A cysteine is the most distinctive residue at this site on the target, a peroxiredoxin from Bacteroidota. The binder is a 71-residue minibinder. All structures and outcomes here are model predictions, so experiments could show different effects on binding.

Target sequence: MKLSLYQQAPDFSTTDVYGASINLKNLRGKKVYLAFERNAGCPVCNLRMHTLLKQAEHFKKNNITVLMVYESSTEKMKEYLGRNDYPFHFIADPENALYQAYYIEQSLGKALRSLFNGIVSKVTQGKRLFKKPMKQDGHASTIPSEFVIGEDGKLANIHYGRYIGDHLPIDAIL

Starting binder: QHFDEEILRALARILKESGSSDPKTIRRVAAFIYLVGGGDFEERVDKFLKILAKEGLNPDHFEAVFKEPKQ

Predicted complex (target, then binder):
């Protein structure tokens, strides 16, 4: 069952791609932006990551911790990211444990809706932003979703994507 | 893999129903075939062109669009 506003965010403890410990309970007192993407080779996900990266100073100023979850293995994530030059935590979840805990959808119908929502522009821009060619290794119909977790650990904003490329505006995260 | 073929058949149906000669629709379908992942892009395109032929559509109309131009 999809998550609801103001409930406690499902807890987790993991290690990010570069070895940093992530424990959601230890992030109390900070706002957390938690994004579930597709795989590291998805151009629309790459476009989103770079859009968020342009806002990194705003996230820092607002004391927001950014957690980006991908379906790809740790090895694929390192290939995608290269050196650890990003002010975000990147979490590899190839077994989809976090995806299941947050009820992230796989939907052919919602994926196909992407056809009518700027897909050519988003794919073109996302492809240009890759440092090197990336093969896709996730599920075809995973629909990205985003969560803002308040300082108290409760869900302050929830966006289950209606299609691939349907993301919260930055103002809704800040 | 399994989802790739189902998705490709759905795309072929959409293209057939929405007017297969519309350049904007063709570009959207090509972008989506790239987006869905799984396997090699050229293999997905080849499979899609075969599906289009089985649906009675002329795949030659789509080949140039599926060669995505660089910036």
């Amino acid at each position: 069952m999809k998550l609801s506003l103001y409930q406690q965010a499902p807890d987790f403890s993991t290690t990010d791609v570069y070895g940093a410990s992530i424990n959601l309970k230890n992030l109390r007192g900070k706002k957390v932006y938690l994004a579930f993407e597709r795989n590291a080779g998805c151009p629309v996900c790459n476009l989103r990551m770079h859009t968020l990266l342009k806002q990194a100073e705003h996230f820092k100023k607002n004391n927001i911790t950014v957690l980006m979850v991908y379906e790809s293995s740790t090895e694929k994530m390192k290939e995608y990211l290269g050196r650890n030059d990003y002010p975000f935590h990147f979490i590899a979840d190839p077994e989809n444990a976090l995806y299941q805990a947050y009820y992230i959808e796989q939907s052919l119908g919602k994926a196909l809706r992407s056809l009518f929502n700027g897909i050519v522009s988003k794919v073109t821009q996302g492809k240009r932003l890759f440092k090197k060619p990336m093969k896709q290794d996730g599920h075809a119909s995973t629909i990205p979703s985003e969560f803002v977790i308040g300082e108290d650990g409760k869900l302050a904003n929830i966006h289950y994507g209606r299609y691939i490329g349907d993301h919260l505006p930055i103002d809704a995260i800040l | 893999q399994h989802f790739d073929e189902e998705i490709l058949r759905a795309l072929a149906r959409i293209l057939k129903e929405s007017g297969s000669s519309d350049p904007k629709t063709i570009r959207r379908v090509a972008a989506f075939i790239y987006l869905v992942g799984g396997g090699d892009f050229e293999e997905r395109v080849d499979k899609f062109l075969k599906i289009l032929a089985k649906e009675g559509l002329n795949p030659d109309h789509f080949e140039a669009v599926f060669k995505e131009p660089k910036q």

The starting binder's first two helices lie against a greasy stretch of the target, from Leu108 to Val123, with helix 2 reaching toward the target's Pro43 and Val44, beside Cys42. Every replacement is in the binder, and each variant is compared with the current lead, initially this starting design.

## Positions 35 and 37

Q: What does p.Leu35Met/p.Gly37Ala do near the end of helix 2?

A: The variant comes out ahead in the prediction and becomes the current lead. Met35 keeps leucine's contacts with the target's Val44, Ile119, Ile164 and Gln136, but gives up Arg38, Pro43 and Val123. Ala37, like glycine, only grazes Gln136. The binder's Tyr34 loses a backbone hydrogen bond, while its Gly39 gains one to the target's Met134. Methionine's flexibility or alanine's helix preference could be responsible.

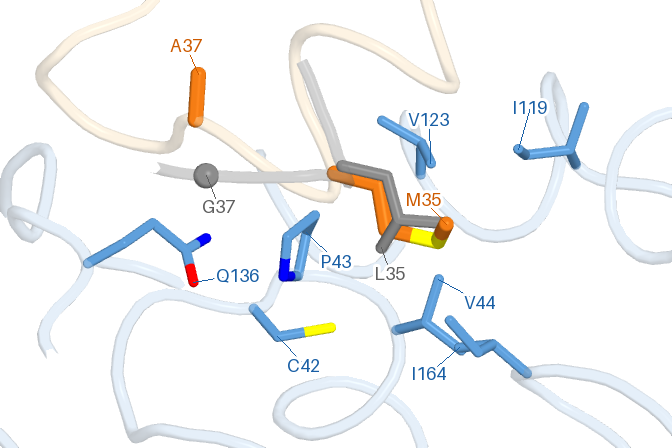
Close-up of p.Leu35Met/p.Gly37Ala near the target's Val44, Ile119, Gln136 and Ile164, with old side chains gray, new ones orange and target residues blue. Dashes in these pictures mark polar contacts in a single prediction; the text counts only contacts that most of the models share.

## Positions 20, 31 and 39

Q: How does p.Ser20Pro/p.Ala31Ser/p.Gly39Ala fare?

A: It is superior by the score, and all three replacements carry forward. Loop residue Ala39 keeps the backbone bond to the target's Met134 and adds packing against Pro133, Met134 and Lys135, a plausible but unisolated source of the gain. Ser31 meets the target's Ile119, Val120 and Val123 as alanine does, and position 20 stays off the interface.

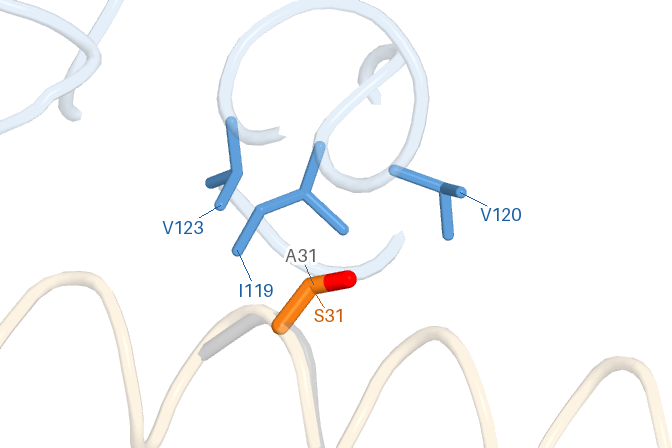
Close-up of p.Ala31Ser with the target's Ile119, Val120 and Val123.

## Positions 34, 38 and 40

Q: What follows from p.Tyr34Lys/p.Gly38Ala/p.Asp40Glu?

A: The variant falls far behind in the prediction. Tyr34 rests its ring against the target's Pro43, Val123 and Lys127, whereas Lys34 scarcely makes contact. Glu40 loses aspartate's salt bridge to the target's Lys135 despite having the same charge. Ala38 touches little, and neighboring Ala39 loses its backbone bond. Any of these losses could matter.

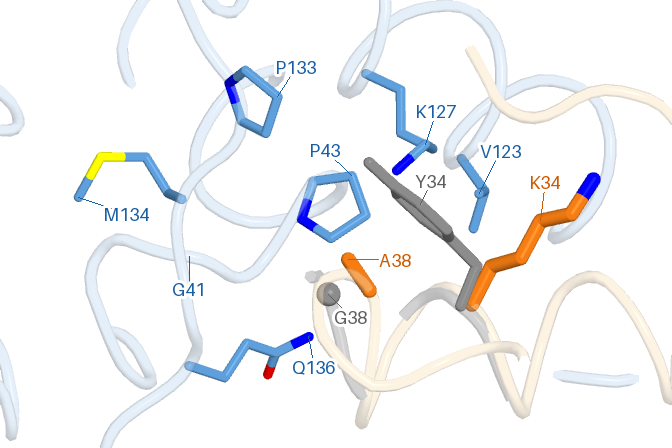
Close-up of p.Tyr34Lys/p.Gly38Ala with the target's Pro43, Val123, Lys127 and Gln136.

## Positions 6 and 32

Q: What happens with p.Glu6Ala/p.Phe32Gln?

A: By the score, it is greatly inferior. Phe32 sits among the target's Ala111, Leu112, Leu115 and Ile119. Gln32 reaches the same residues and hydrogen-bonds to the Ala111 backbone, but a polar amide probably suits this greasy patch poorly. In helix 1, Ala6 also gives up most of glutamate's contact with the target's Leu108.

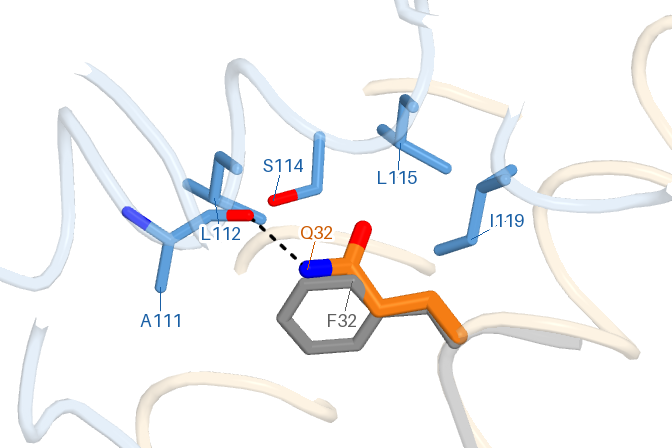
Close-up of p.Phe32Gln with the target's Ala111, Leu112, Leu115 and Ile119.

## Positions 2, 27 and 28

Q: Where does p.His2Val/p.Arg27Thr/p.Arg28Lys land?

A: It comes out about level, so the current lead stays. Lys28 lies against the target's Leu115 and Ile119 as arginine does, presumably through its hydrocarbon stem. Both it and Thr27 add packing on the target's Val120, without evident benefit. Position 2 makes no lasting contact.

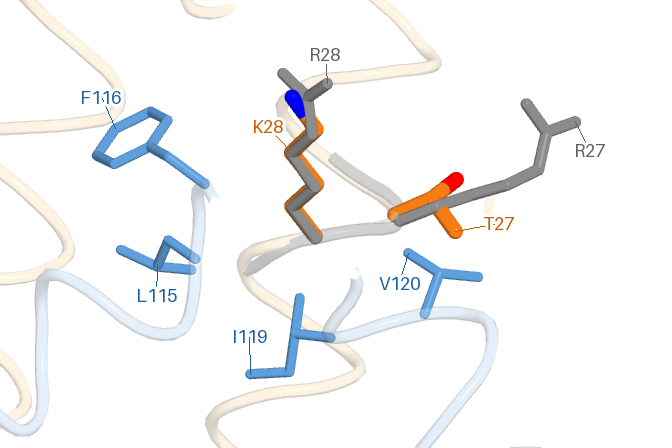
Close-up of p.Arg27Thr/p.Arg28Lys with the target's Leu115, Ile119 and Val120.

## Positions 11 and 32

Q: What comes of exchanging ring and branched chain in p.Leu11Phe/p.Phe32Leu?

A: The prediction puts it far behind. Leu32 retains only the target's Leu115 from phenylalanine's patch, and Phe11 keeps Leu112 but loses Leu115. Both replacements are hydrophobic, so shape appears to matter as well as greasiness.

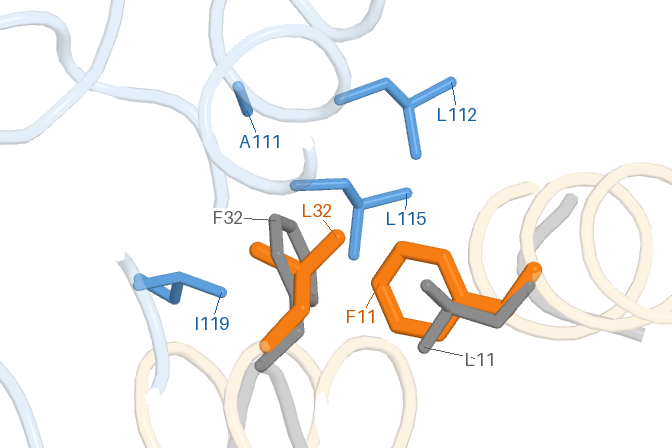
Close-up of p.Leu11Phe/p.Phe32Leu with the target's Ala111, Leu112, Leu115 and Ile119.

## Positions 32, 35 and 39

Q: How does p.Phe32Leu/p.Met35Phe/p.Ala39Met compare?

A: It is far inferior by the score. The replacements alter three well-packed positions, but the complex is too uncertainly placed for new contacts to be read, leaving the cause unexplained.

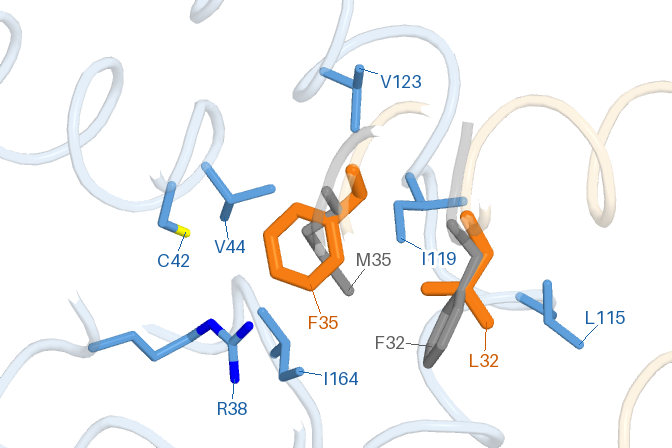
Close-up of p.Phe32Leu/p.Met35Phe with the target's Val44, Leu115, Ile119 and Ile164.

## Positions 28 and 35

Q: What is the effect of p.Arg28Gln/p.Met35Ile?

A: This pair comes out well behind in the prediction. Ile35 loses methionine's packing on the target's Val44 and its backbone bond to Gln136, while picking up Pro43. Gln28 trades packing on the target's Leu115 for a hydrogen bond to its backbone, and the binder's Asp40 loses its salt bridge. Isoleucine's early branch may fit less well than a flexible chain.

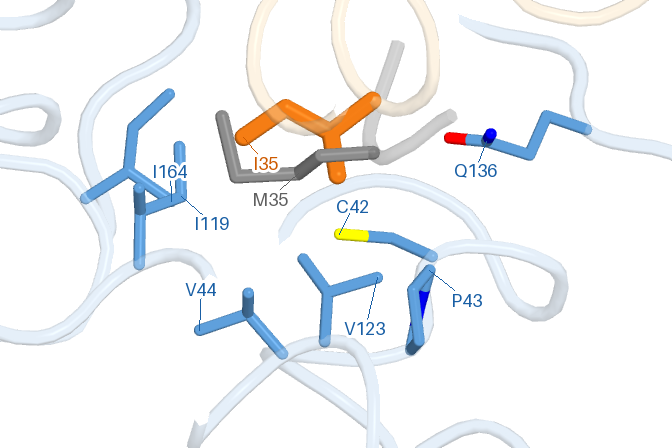
Close-up of p.Met35Ile with the target's Pro43, Val44, Gln136 and Ile164.

## Positions 32, 35 and 39 again

Q: And p.Phe32Leu/p.Met35Ile/p.Ala39Met?

A: The score marks it as much inferior. Here Leu32 keeps all of phenylalanine's partners, but Ile35 shifts toward the target's Cys42 and Pro43, leaving Ile119 and Val123. Met39 abandons the target's Pro133 to Lys135 for Gln136 and Asp137, and the Asp40 salt bridge disappears. The longer side chain may displace the binder's loop.

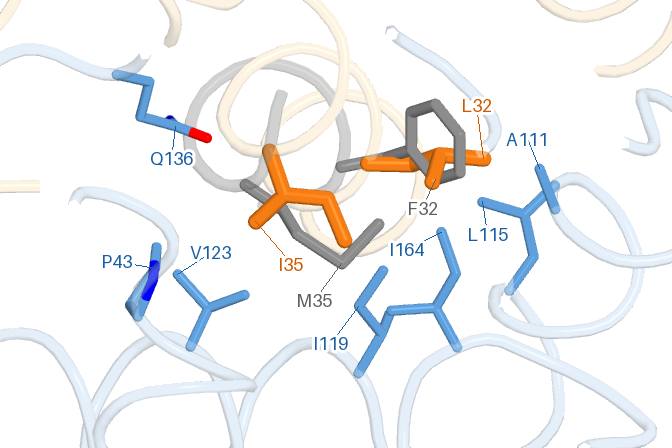
Close-up of p.Phe32Leu/p.Met35Ile with the target's Pro43, Leu115, Ile119 and Ile164.

## Positions 2 and 28

Q: What does p.His2Met/p.Arg28Glu, with its charge reversal, do?

A: The score is essentially unchanged, and the current lead stands. Glu28 moves from the target's Leu115 and Ile119 to Phe116 and Val120, hydrogen-bonding to the Phe116 backbone. Met2 stays clear of the target. Positive charge at position 28 therefore seems dispensable.

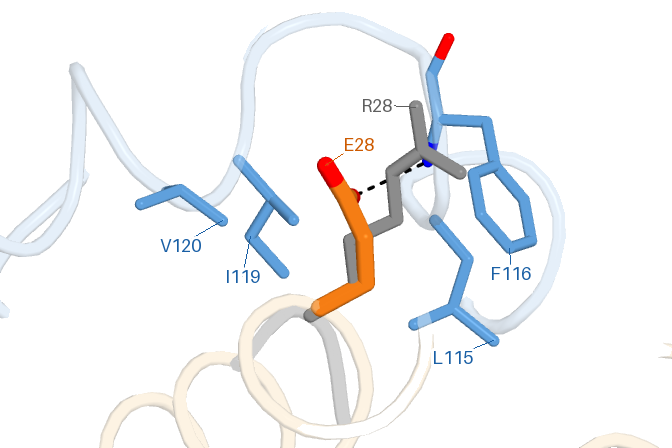
Close-up of p.Arg28Glu with the target's Leu115, Phe116, Ile119 and Val120.

## Positions 11 and 38

Q: How does p.Leu11Phe/p.Gly38Ser turn out?

A: It roughly ties in the prediction and is not kept. Where glycine has only glancing contact, Ser38 hydrogen-bonds to the target's Gln136 and Gly41 backbone. Phe11 holds the target's Leu112 and Leu115, although the binder's Ile14 loses both. Since Phe11 is tolerable here, Leu32 becomes the likelier problem in their earlier pairing.

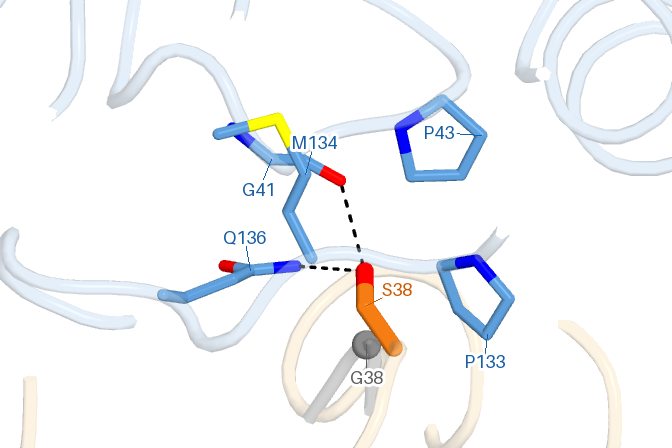
Close-up of p.Gly38Ser with the target's Gly41 and Gln136.

## Positions 31 and 37

Q: What results from p.Ser31Asn/p.Ala37Leu?

A: The variant trails far behind in the prediction. Asn31 loses the target's Ile119, and Leu37 still only brushes Gln136. The binder's Ile14 loses its packing and Ala39 its backbone bond, suggesting that added bulk on helix 2 disturbs the wider fit.

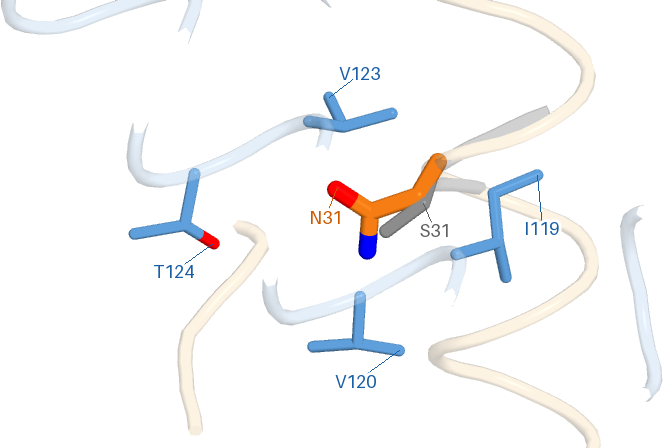
Close-up of p.Ser31Asn with the target's Ile119, Val120 and Val123.

## Positions 2 and 36

Q: What about p.His2Arg/p.Val36Ile?

A: Neither superior nor inferior by the score, it leaves the current lead in place. Ile36 rests on the target's Ala140 just as valine does, its extra carbon finding no new partner. Arg2, like histidine, has no lasting contact.

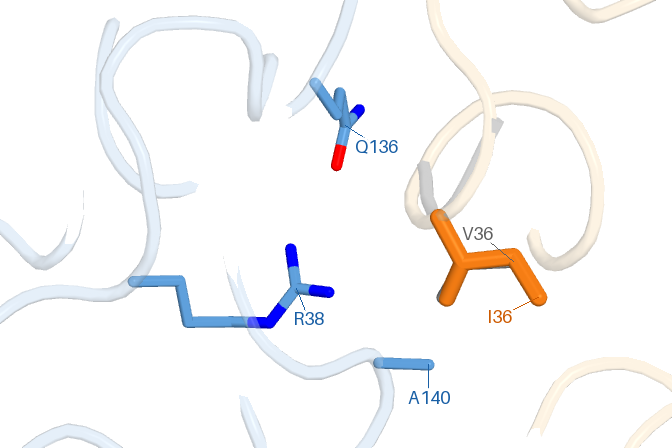
Close-up of p.Val36Ile with the target's Arg38, Gln136 and Ala140.

## Positions 28 and 37

Q: Where does p.Arg28Tyr/p.Ala37Val finish?

A: Far behind in the prediction. Tyr28 exchanges the target's Leu115 for Val120, Val37 gains no contact, and the binder's Val36 slips off the target's Ala140. Valine's poor helix preference may unsettle the end of helix 2, though tyrosine could also be responsible.

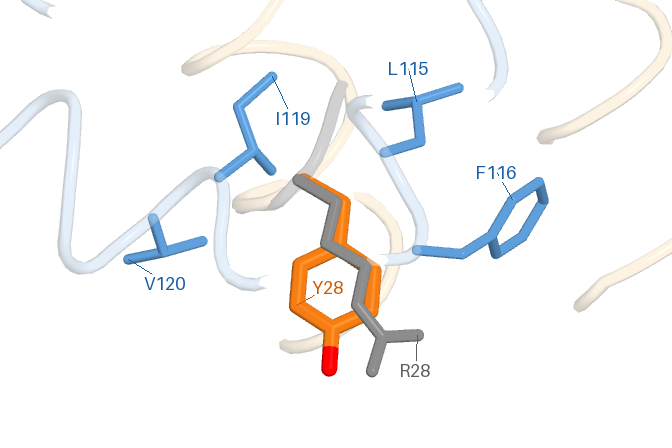
Close-up of p.Arg28Tyr with the target's Leu115, Ile119 and Val120.

## Positions 36 and 37

Q: How is p.Val36Arg/p.Ala37Asn received?

A: It proves markedly inferior by the score. Arg36 still meets the target's Ala140, but may bring unwelcome charge near the target's Arg38. Asn37 makes only faint contact. The binder's Phe32 loses the target's Leu112, and the Asp40 salt bridge breaks.

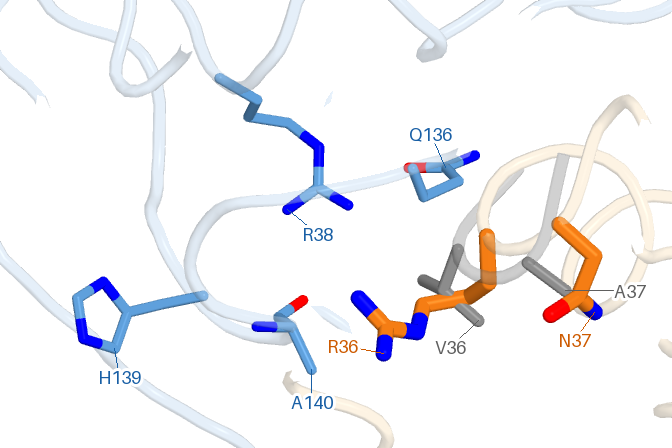
Close-up of p.Val36Arg/p.Ala37Asn with the target's Arg38, Gln136 and Ala140.

## Positions 14 and 38

Q: What does p.Ile14Ser/p.Gly38Val bring?

A: It ends up far behind in the prediction. Small, polar Ser14 loses isoleucine's packing on the target's Leu112 and Leu115. Val38 merely grazes the target, while the binder's Val36 loses its packing and Ala39 its backbone bond. Branched valine may resist the loop shape that glycine allows.

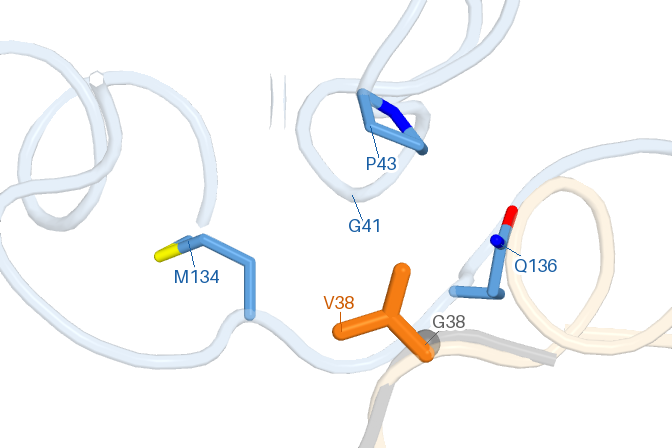
Close-up of p.Gly38Val with the target's Gly41, Pro43, Met134 and Gln136.

## Positions 1, 66 and 70

Q: What happens near the chain ends with p.Gln1Gly/p.Phe66Ala/p.Lys70His?

A: The variant comes out ahead in the prediction and takes over as the current lead. None of these positions, in the terminal loops and helix 4, steadily touches the target before or after, so contacts do not explain the gain.

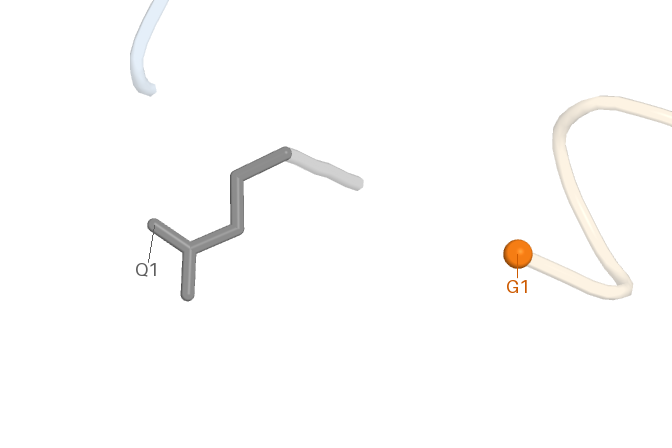
Close-up of p.Gln1Gly, with the old binder laid onto the new pose and no target residue near enough to draw.

## Positions 3, 21 and 47

Q: How does p.Phe3Leu/p.Ser21Glu/p.Lys47Arg do?

A: The score barely moves, and the current lead remains. Leu3 largely gives up phenylalanine's packing on the target's Ala140 and Ser141, suggesting that this contact contributes little. Positions 21 and 47 stay away from the target.

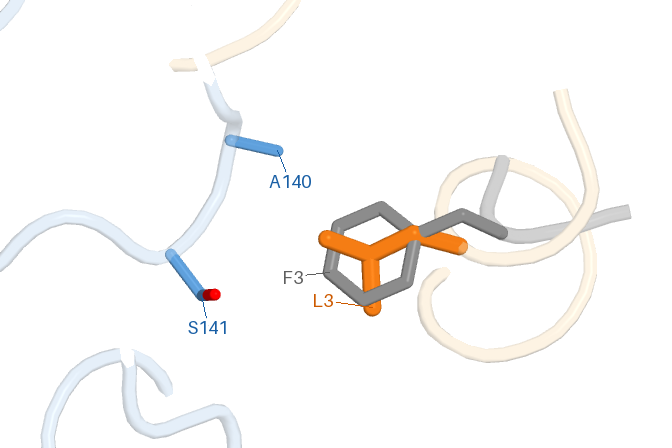
Close-up of p.Phe3Leu with the target's Ala140 and Ser141.

## What this target wants

The best design carries p.Gln1Gly/p.Ser20Pro/p.Ala31Ser/p.Leu35Met/p.Gly37Ala/p.Gly39Ala/p.Phe66Ala/p.Lys70His. It comes out far ahead of the start in the prediction, with a confidently modelled interface.

Final binder: GHFDEEILRALARILKESGPSDPKTIRRVASFIYMVAGADFEERVDKFLKILAKEGLNPDHFEAVAKEPHQ

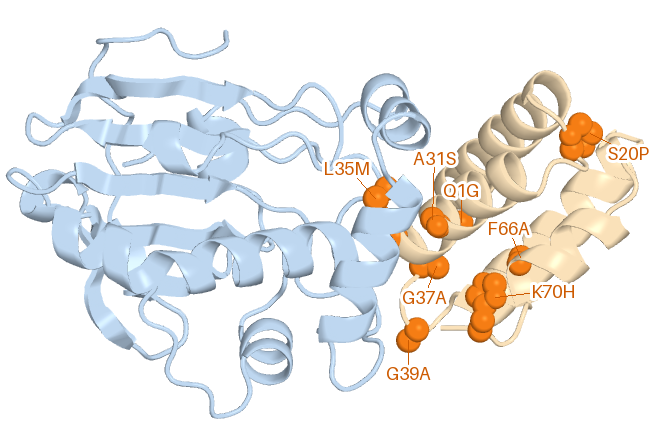
The whole final complex, with the target pale blue, the binder pale orange and side chains that differ from the start as orange spheres.

The predictions favor covering the target's Leu112, Leu115 and Ile119 with the binder's aromatic Phe32, supported by hydrophobic residues at 11 and 14. They also favor Tyr34 against the target's Pro43, Val123 and Lys127, flexible Met35 against Val44 and Ile164, and valine or isoleucine at 36 against Ala140. Small residues suit binder positions 31 and 37, and glycine or serine suits 38. In the same loop, Ala39 pairs its backbone with the target's Met134, and Asp40 forms a salt bridge with Lys135. Binder position 2 is permissive, and 28 accepts either charge.

Because replacements come in groups, individual preferences remain inferences. The predictions argue against losing the rings at 32 and 34, putting isoleucine or phenylalanine at 35, making 14 small and polar, or adding bulk at 31, 37 and 39.